Designing a nanobody against the tRNA methyltransferase TrmO

This site on TrmO, the tRNA (N6-threonylcarbamoyladenosine(37)-N6)-methyltransferase, asks a binder to compete with water. Its strands and loops display carboxylates and amides, which need new hydrogen-bond partners when buried, while a tryptophan and a helical patch offer some nonpolar surface. Nothing here has been made or assayed: all structures and outcomes are computed.

Target sequence: MSISFKAIGTIHTPYFDLNTPHQPLPDAPGDFWIALNPDYASALETLQTFNYIYILYYLDQATPSTEMLTRTPWAPELEIGLFASRSPQRPNPIGLSIVKLKEIQGNELVISGIDAYNGTPLLDIKPYMYFLDSKEDANNGWFDTLPDKEHTMAHALGLSHDHNATQGHENVHKHQHDDHDHDHGHVHNHNHSNHSHEHND

Starting nanobody: QVQLVESGGGLVQPRGSLRLSCAASGFTFKDYTTSWYRQAPGKEREMVSTISRRDGSANYSDSVKGRFTISRDNAKNTVYLHMNSLKPEDTAVYYCNATNKNERPWGQGTQVTVSS

Backbone model:
């Protein structure tokens, strides 16, 4: 049995073409916003009282996967189950991000950065509720077994900006990934289409 | 002082057309996301159309998409709603709204009545 969803809006990012998108940090440059279809604008009521929200979106350029095992750039020698990864090549390429909600202006939401192409269809919005969603005892599964996990975590969080030379590379600097693990760029596209805006008081 | 004044409402036959205008004073529309709302008797005010200040794109509710067109004339500092193929369910008071980070001025509204 198939199920279908309706896009409720469009995500706007500075990433307009099909090149591998950057993995945006929370302070990534550029404008990031959501344009909600006017039909849903009144559902934004009270959402401005939260500072973080979940967004669910459809990676409409990703190829659905029929393979149930995968390898990630963080551990290319480790084969893991597809659902133990965040790969966009999955049966339903649903994107999930927690973003800072900066402003609501009519039907537009100004948010922190995400790694989606401009024009990505929005599926849903939910508030991040700290007392329910914060899990202090969570772990990182297979990632915690990696011998270089602290280095990989630092890159993923952008903490390697201190520019101290890495050892063993007198002549090599730790750039923010000249060799970083960007094999899983976001497969996405679209020129946006003109859209959608709404506001309620 | 910021003001919005709607005009162009009236009584119209079904399948007829009407153009609403929203003139601004005290600010420039291009710096605001501008929207048309409507409120029918006994119903909640609903957004029907908007022009984004960010990229100038227009968006429409499904109930009016293909029949209504929003446009902005920066030289006249005026926003328009051109309404075609009007139906009795379009009967409402239509409001113009402009929004930016700090302000959300509203107009007083203009009545549109589509005879049944």
């Amino acid at each position: 049995m198939s199920i279908s969803f309706k896009a409720i809006g469009t995500i706007h990012t500075p990433y307009f073409d099909l090149n591998t998108p950057h993995q945006p940090l929370p302070d990534a440059p550029g404008d990031f916003w959501i344009a909600l279809n006017p039909d849903y604008a009144s559902a934004l009521e009270t959402l401005q009282t939260f500072n973080y929200i979940y967004i669910l979106y459809y990676l409409d350029q990703a190829t659905p996967s029929t393979e149930m095992l995968t390898r990630t750039p963080w551990a290319p020698e480790l084969e893991i189950g597809l659902f133990a990864s965040r790969s966009p090549q999955r049966p339903n390429p649903i994107g999930l991000s927690i973003v800072k909600l900066k402003e609501i202006q009519g039907n537009e939401l100004v948010i922190s950065g995400i790694d989606a192409y401009n024009g990505t269809p929005l599926l849903d919005i939910k508030p991040y509720m700290y007392f329910l969603d914060s899990k202090e005892d969570a772990n990182n599964g297979w990632f915690d077994t990696l011998p270089d996990k602290e280095h990989t975590m630092a890159h993923a969080l952008g903490l390697s900006h201190d520019h101290n030379a890495t050892q063993g590379h007198e002549n090599v600097h730790k750039h923010q990934h000249d060799d970083h693990d960007h094999d899983h760029g976001h497969v996405h596209n679209h020129n946006h289409s003109n859209h959608s805006h709404e506001h309620n008081d | 002082q910021v003001q919005l004044v709607e005009s162009g409402g009236g009584l119209v036959q079904p399948r007829g057309s009407l153009r609403l205008s929203c003139a601004a004073s005290g600010f420039t529309f291009k710096d605001y996301t501008t929207s048309w709302y409507r409120q029918a008797p006994g119903k909640e005010r609903e957004m029907v159309s908007t022009i984004s200040r960010r990229d100038g794109s227009a968006n429409y509710s499904d109930s009016v998409k293909g029949r209504f067109t929003i446009s902005r004339d920066n030289a006249k500092n005026t926003v328009y709603l051109h309404m075609n193929s009007l139906k009795p369910e379009d009967t409402a008071v239509y409001y113009c709204n402009a929004t930016n980070k700090n302000e959300r001025p509203w107009g007083q509204g203009t009545q549109v009545t589509v005879s049944s």

Numbering is sequential along each chain and follows no antibody scheme. In the starting model, binder T33 in CDR1 and S52 in CDR2 hydrogen-bond to target E108. Also in CDR2, R53, R54 and D55 lie against the strands bearing target W33, Q105 and E108, while CDR3 reaches target E103 and Q105. Framework residues M47 and D62 meet the region around target P38.

1. T50S + R54K gives a large predicted loss against the starting design. Before these CDR2 changes, T50 rests against target N107, while R54 packs against target W33, hydrogen-bonds to Q105 and forms a salt bridge with E108. Serine keeps the hydroxyl and lysine the charge, but a methyl and a flat guanidinium group disappear, which may cost packing. The mutant cannot be placed reliably on the target, so its contacts are unknown.

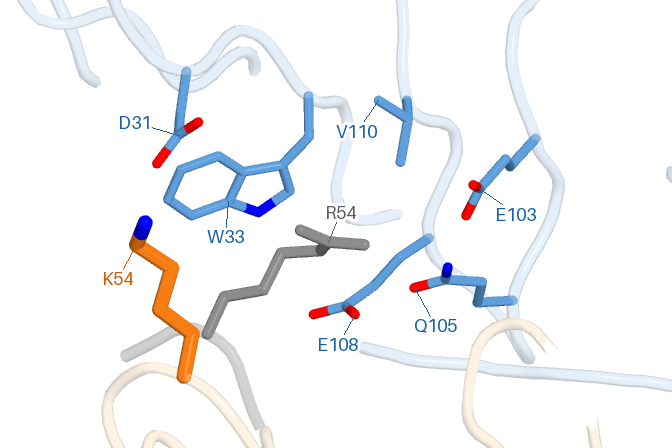
R54K is overlaid on the earlier pose, with the old side chain gray, the new one orange and target residues, including W33, Q105 and E108, blue. These views use one predicted model apiece and draw its polar contacts as dashes; the description keeps to bonds found in a majority of the models.

2. R53N + D55N produces a predicted loss. In the starting CDR2, R53 hydrogen-bonds to target Q105 and D55 lies against target W33. Asparagine has less reach than arginine, and it keeps aspartate's shape without the charge. Either difference could matter, but no dependable pose is available to tell.

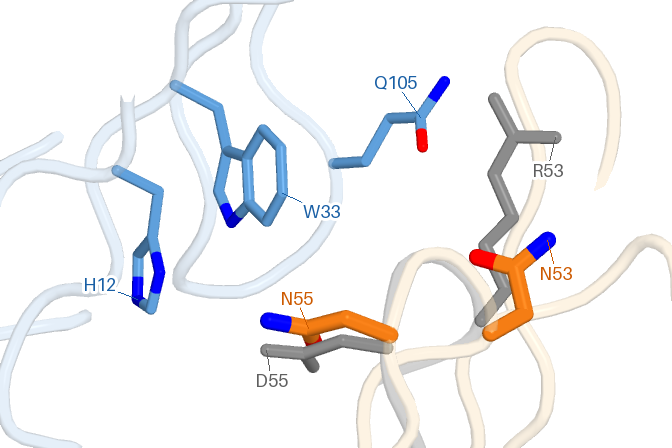
R53N and D55N are shown with target H12, W33 and Q105.

3. With D55L + N59T, the predicted loss is large. These CDR2 positions originally touch target W33 and P38, respectively, and the mutant's placement is uncertain. Leucine looks like a natural partner for tryptophan, but aspartate often supports tight turns, so a disturbed loop is one possible cause. The branched threonine could equally be responsible.

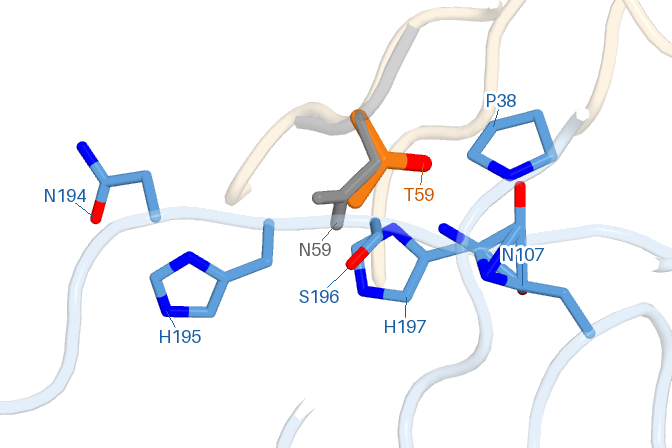
N59T is superimposed on the earlier pose near target P38 and N107.

4. R54Q + N59H leads to a large predicted loss. Neutral glutamine cannot reproduce the salt bridge from binder R54 to target E108, and histidine puts a ring where binder N59 meets target P38. Crowding there is plausible, as is poorer packing against target W33, although the model settles on no clear arrangement.

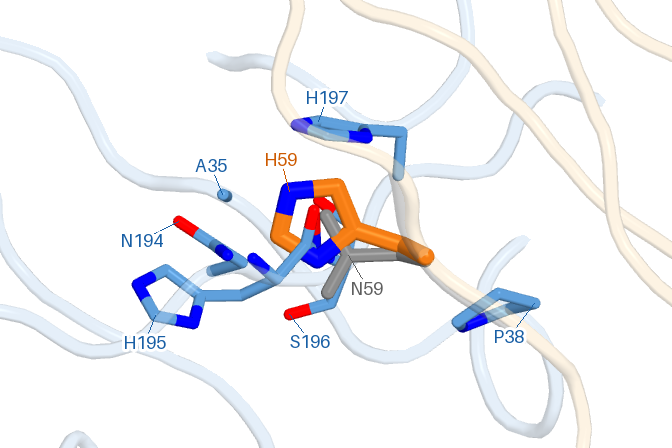
N59H is laid onto the earlier pose beside target A35 and P38.

5. S52V + R54L comes out as a large predicted loss. Both original CDR2 side chains make polar bonds to target E108, which neither hydrocarbon replacement can do. The new contacts are undetermined, but covering a carboxylate without supplying a donor is generally costly.

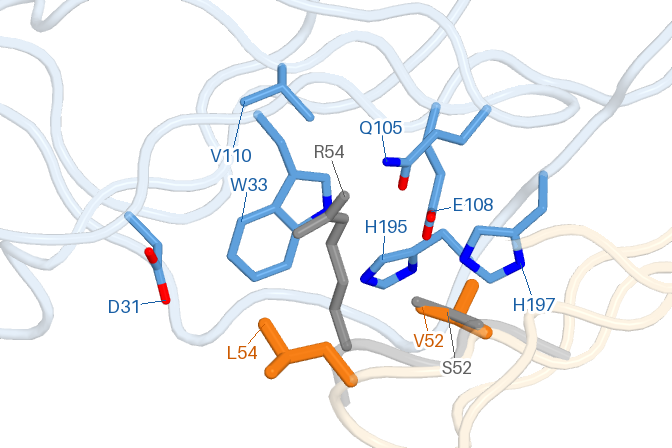
S52V and R54L appear on the earlier pose with target W33, Q105, E108 and V110.

6. R54H + T99N brings a predicted gain and becomes the best design so far. Binder H54 still packs against target W33 but gives up arginine's bonds to Q105 and E108, so those bonds appear dispensable here. In CDR3, N99 touches target Q105 as threonine did. The pose shifts, and binder R53 takes over from K101 as the salt-bridge partner of target E103. A compact ring may suit the tryptophan, but the two changes cannot be credited separately.

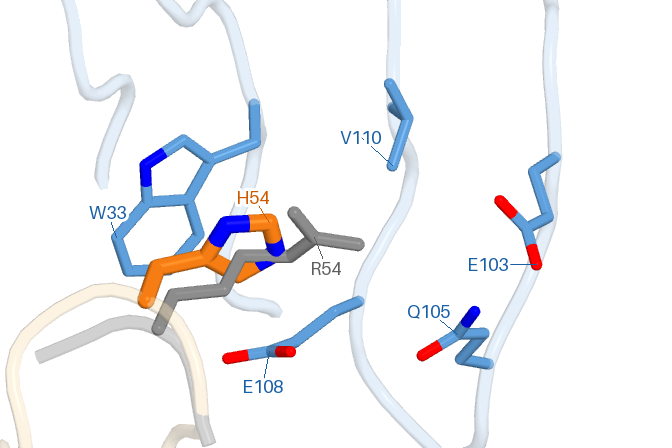
R54H is shown among target W33, E103, Q105, E108 and V110.

7. T50K + R53K, made on this new background, results in a large predicted loss. Binder T50 sits against target N107, and R53 links target E103 and Q105. The mutant has no trustworthy pose. Lysine may be too long for position 50, and at 53 it offers fewer hydrogen-bonding directions than arginine despite the matching charge.

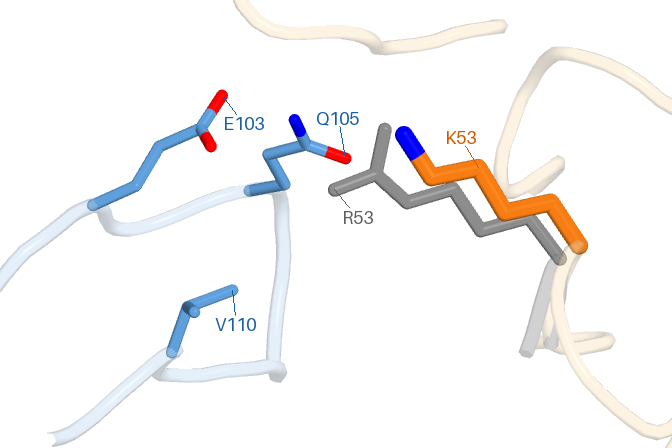
R53K is overlaid on the earlier pose near target E103, Q105 and V110.

8. For S52G + S57E, the outcome is a large predicted loss. Glycine removes the CDR2 hydroxyl that bonds to target E108. Binder S57 only grazes target W33, but glutamate there adds negative charge near an acidic surface. Both effects could contribute, though the mutant's position on the target remains unresolved.

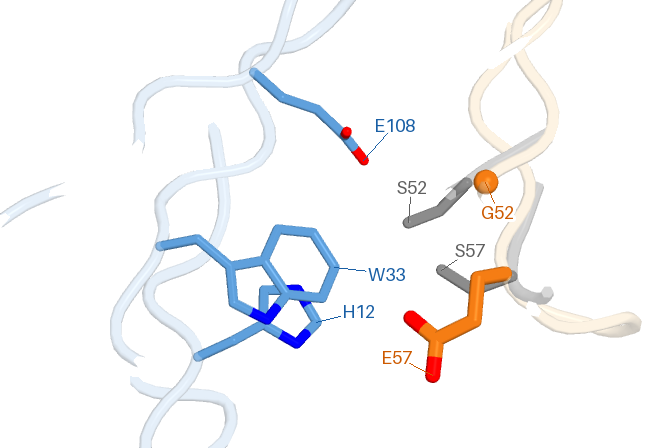
S52G and S57E are set on the earlier pose with target H12, W33 and E108.

9. T50I + D55S shows a large predicted loss. Isoleucine replaces a hydroxyl with hydrocarbon where binder T50 meets target N107, possibly a poor match for that amide. Serine shortens and neutralizes the binder side chain lying against target W33. Without a reliable complex, neither explanation can be confirmed.

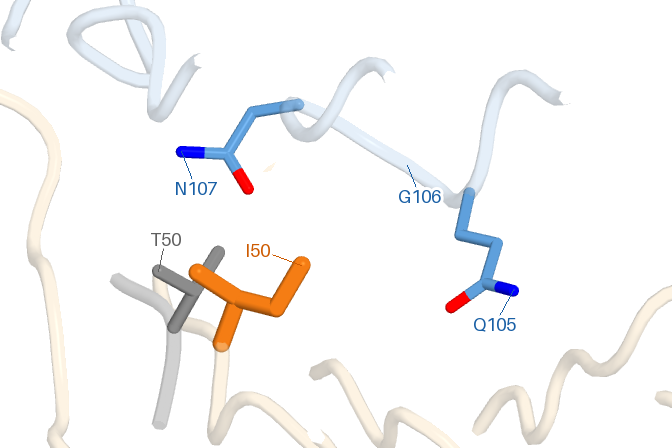
T50I is shown beside target Q105, G106 and N107.

10. S52K + K101T incurs a large predicted loss. By now, CDR3 residue K101 only brushes target E103 and Q105, whereas binder S52 hydrogen-bonds to target E108. Lysine at 52 might seem to offer a salt bridge, but opposite charges help only if the side chain fits. Excess length is a reasonable guess, since no convincing pose emerges.

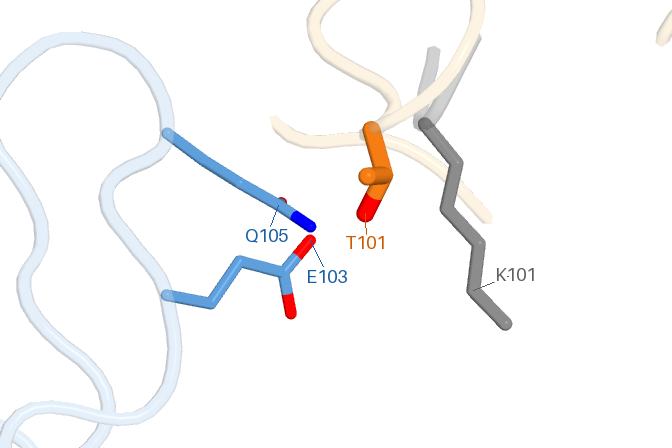
K101T is placed on the earlier pose next to target E103 and Q105.

11. N99R + K101D yields a large predicted loss. In CDR3, a long arginine replaces the compact amide against target Q105, while aspartate puts a negative charge where lysine skims target E103. Crowding and repulsion are both possible, but the mutant's contacts cannot be assigned.

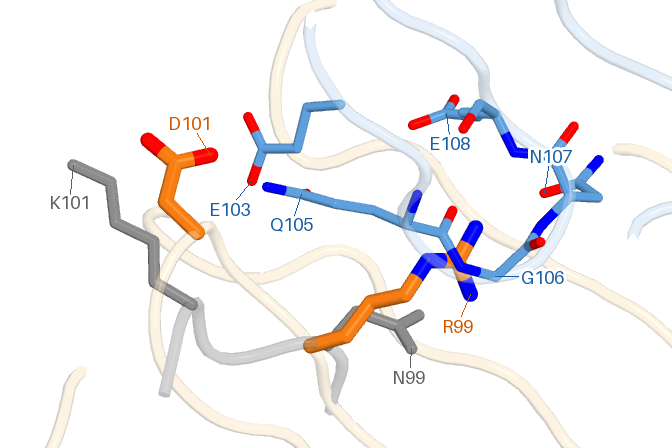
N99R and K101D are overlaid on the earlier pose with target E103, Q105, G106 and E108.

12. T34I + R104K earns a predicted gain, and both changes carry forward. Neither binder position, 34 in CDR1 or 104 in CDR3, holds a steady target contact before or after. Elsewhere, binder T33 gains a backbone hydrogen bond to target Q105, while binder R53 loses its bond to that residue. The loops may settle differently, but direct contacts do not explain this result.

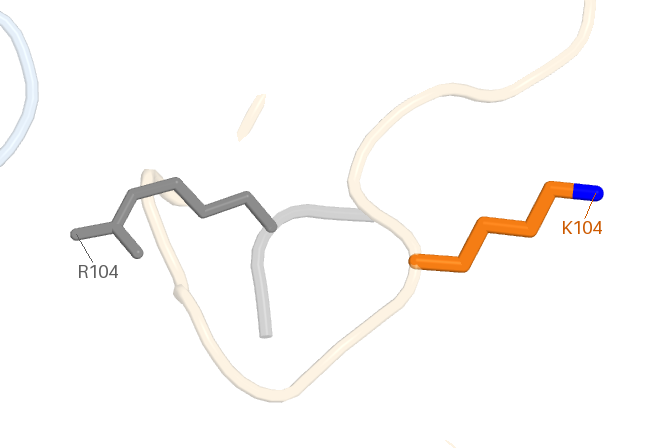
R104K is shown with the old binder laid onto the new pose and no target residue near enough to draw.

13. T33S + S52H registers a large predicted loss. Binder S33 keeps the hydrogen bond to target E108 but loses threonine's packing against Q105 and E108 and its backbone bond to Q105. Binder H52 also bonds to target E108, and presses against it and W33. Meanwhile, binder H54 leaves target W33, and R53 trades its salt bridge with target E103 for a hydrogen bond to Q105. New contacts from binder D62 to target N37 and binder K101 to target E103 do not compensate. The larger residue at 52 may displace its neighbours.

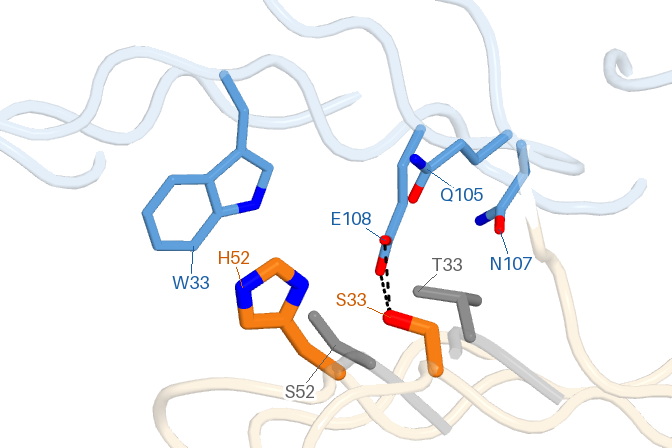
T33S and S52H are shown with target W33, Q105, N107 and E108.

14. T33S + N59S delivers a predicted gain, making it the best design so far. Binder S33 again retains only the hydrogen bond to target E108. Binder S59 preserves the contact with target P38 and adds a hydrogen bond to N107. In addition, binder S52 now touches target W33, and binder D62 bonds to target N37. Smaller side chains may allow a closer fit. Because mutant 13 shares T33S, the contrast points to the accompanying changes, without showing whether T33S itself helps.

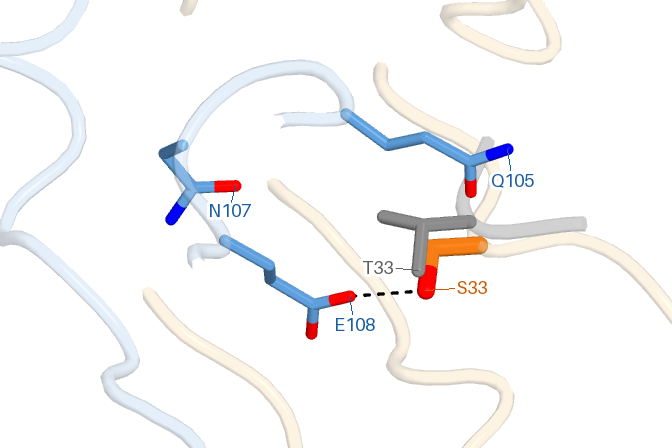
T33S appears beside target Q105, N107 and E108.

15. S33T + H54R causes a large predicted loss, although it restores two starting residues. Binder T33 keeps the bond to target E108 and adds packing there, while R54 touches target W33, as histidine did, without recovering its original salt bridge. Binder R53 regains its bond to target Q105, but T50 and S59 lose theirs to target N107, and S52 parts from target W33. The bulkier pair seems to disrupt the surrounding fit.

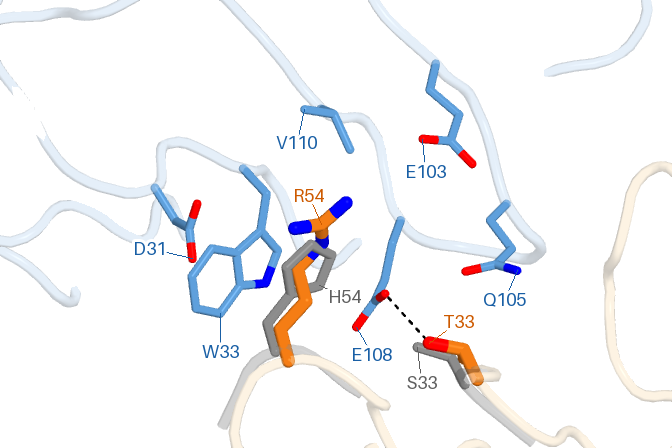
S33T and H54R are drawn with target W33, E103, Q105 and E108.

16. From D55G + K101P comes a large predicted loss. Glycine gives up the contact between binder D55 and target W33, and binder position 101 has no persistent contact as either lysine or proline. The nanobody adopts a different pose. Glycine loosens a backbone and proline restricts it, so either loop may have changed shape.

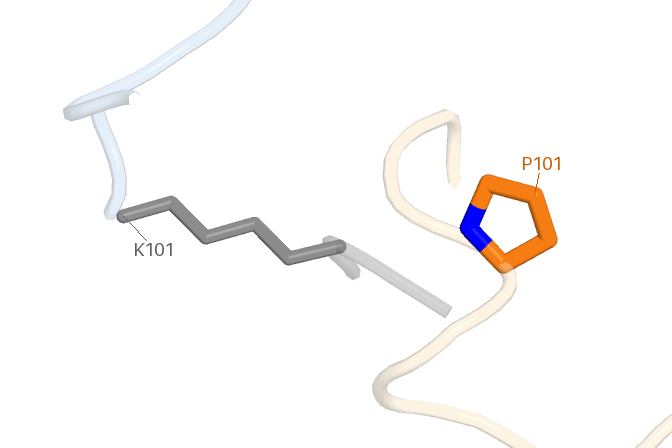
K101P is shown with the old binder superimposed on the new pose and no target residue within drawing range.

17. S33Y + D55G returns a large predicted loss. Tyrosine has a hydroxyl, but carries it much farther out than the binder serine that bonds to target E108. Glycine again removes a side chain that meets target W33. The binding geometry is uncertain, and D55G has no solo comparison, so the blame cannot be divided.

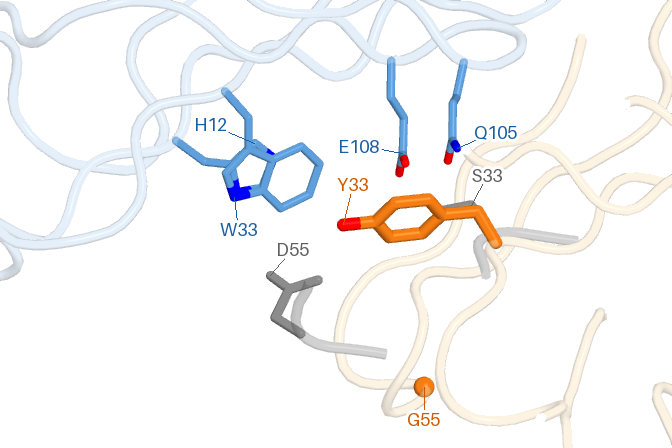
S33Y and D55G are laid onto the earlier pose near target H12, W33, Q105 and E108.

18. S33R + S52N amounts to a large predicted loss. Both binder serines hydrogen-bond to target E108, and S52 also touches target W33. Their replacements can donate hydrogen bonds too, yet no credible pose is found, suggesting that size and geometry matter as well as donor chemistry.

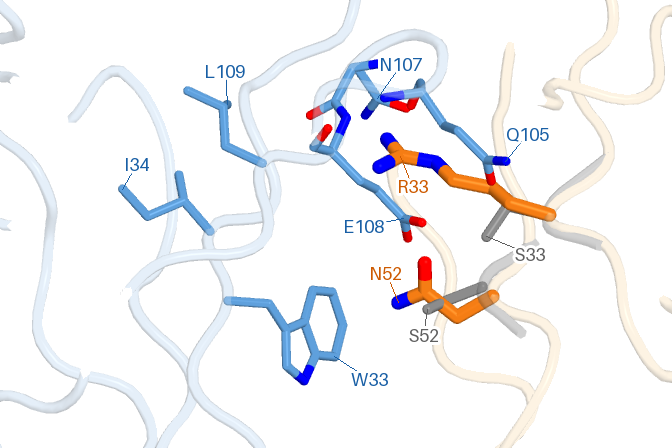
S33R and S52N are overlaid on the earlier pose with target W33, Q105, N107 and E108.

The best design overall is mutant 14, which carries T33S + T34I + R54H + N59S + T99N + R104K. It represents a large predicted gain over the start, and its interface is modelled with confidence.

Final sequence: QVQLVESGGGLVQPRGSLRLSCAASGFTFKDYSISWYRQAPGKEREMVSTISRHDGSASYSDSVKGRFTISRDNAKNTVYLHMNSLKPEDTAVYYCNANNKNEKPWGQGTQVTVSS

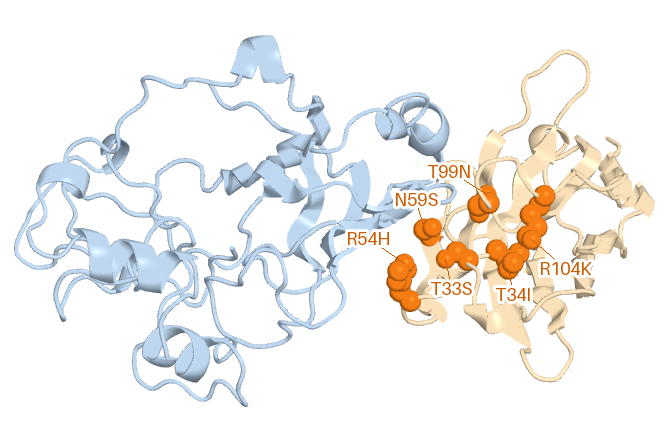
The final complex shows the target in pale blue and the binder in pale orange, with side chains that differ from the start as orange spheres.

The predictions favor small hydroxyl side chains facing this target's polar groups: binder S33 and S52 at target E108, and binder T50 and S59 at target N107. Around them, binder H54 and D55 join S52 against target W33, R53 pairs with target E103, and N99 rests on target Q105 and G106. Framework M47 covers target P38, A41, G106 and N107. Binder D62 bonds to target N37 and makes a backbone hydrogen bond with target D39 despite their like charges. Neither framework position is varied, so their preferences remain open.

Because changes come in pairs, rules for single positions are inferences. With that caution, the predictions favor keeping I34 and K104 together, arginine at binder position 53, histidine at 54, aspartate at 55 and a compact amide at 99. They argue against stripping the hydrogen-bond donors from target E108, and against long, bulky or purely nonpolar side chains at binder positions 33, 50, 52 and 59.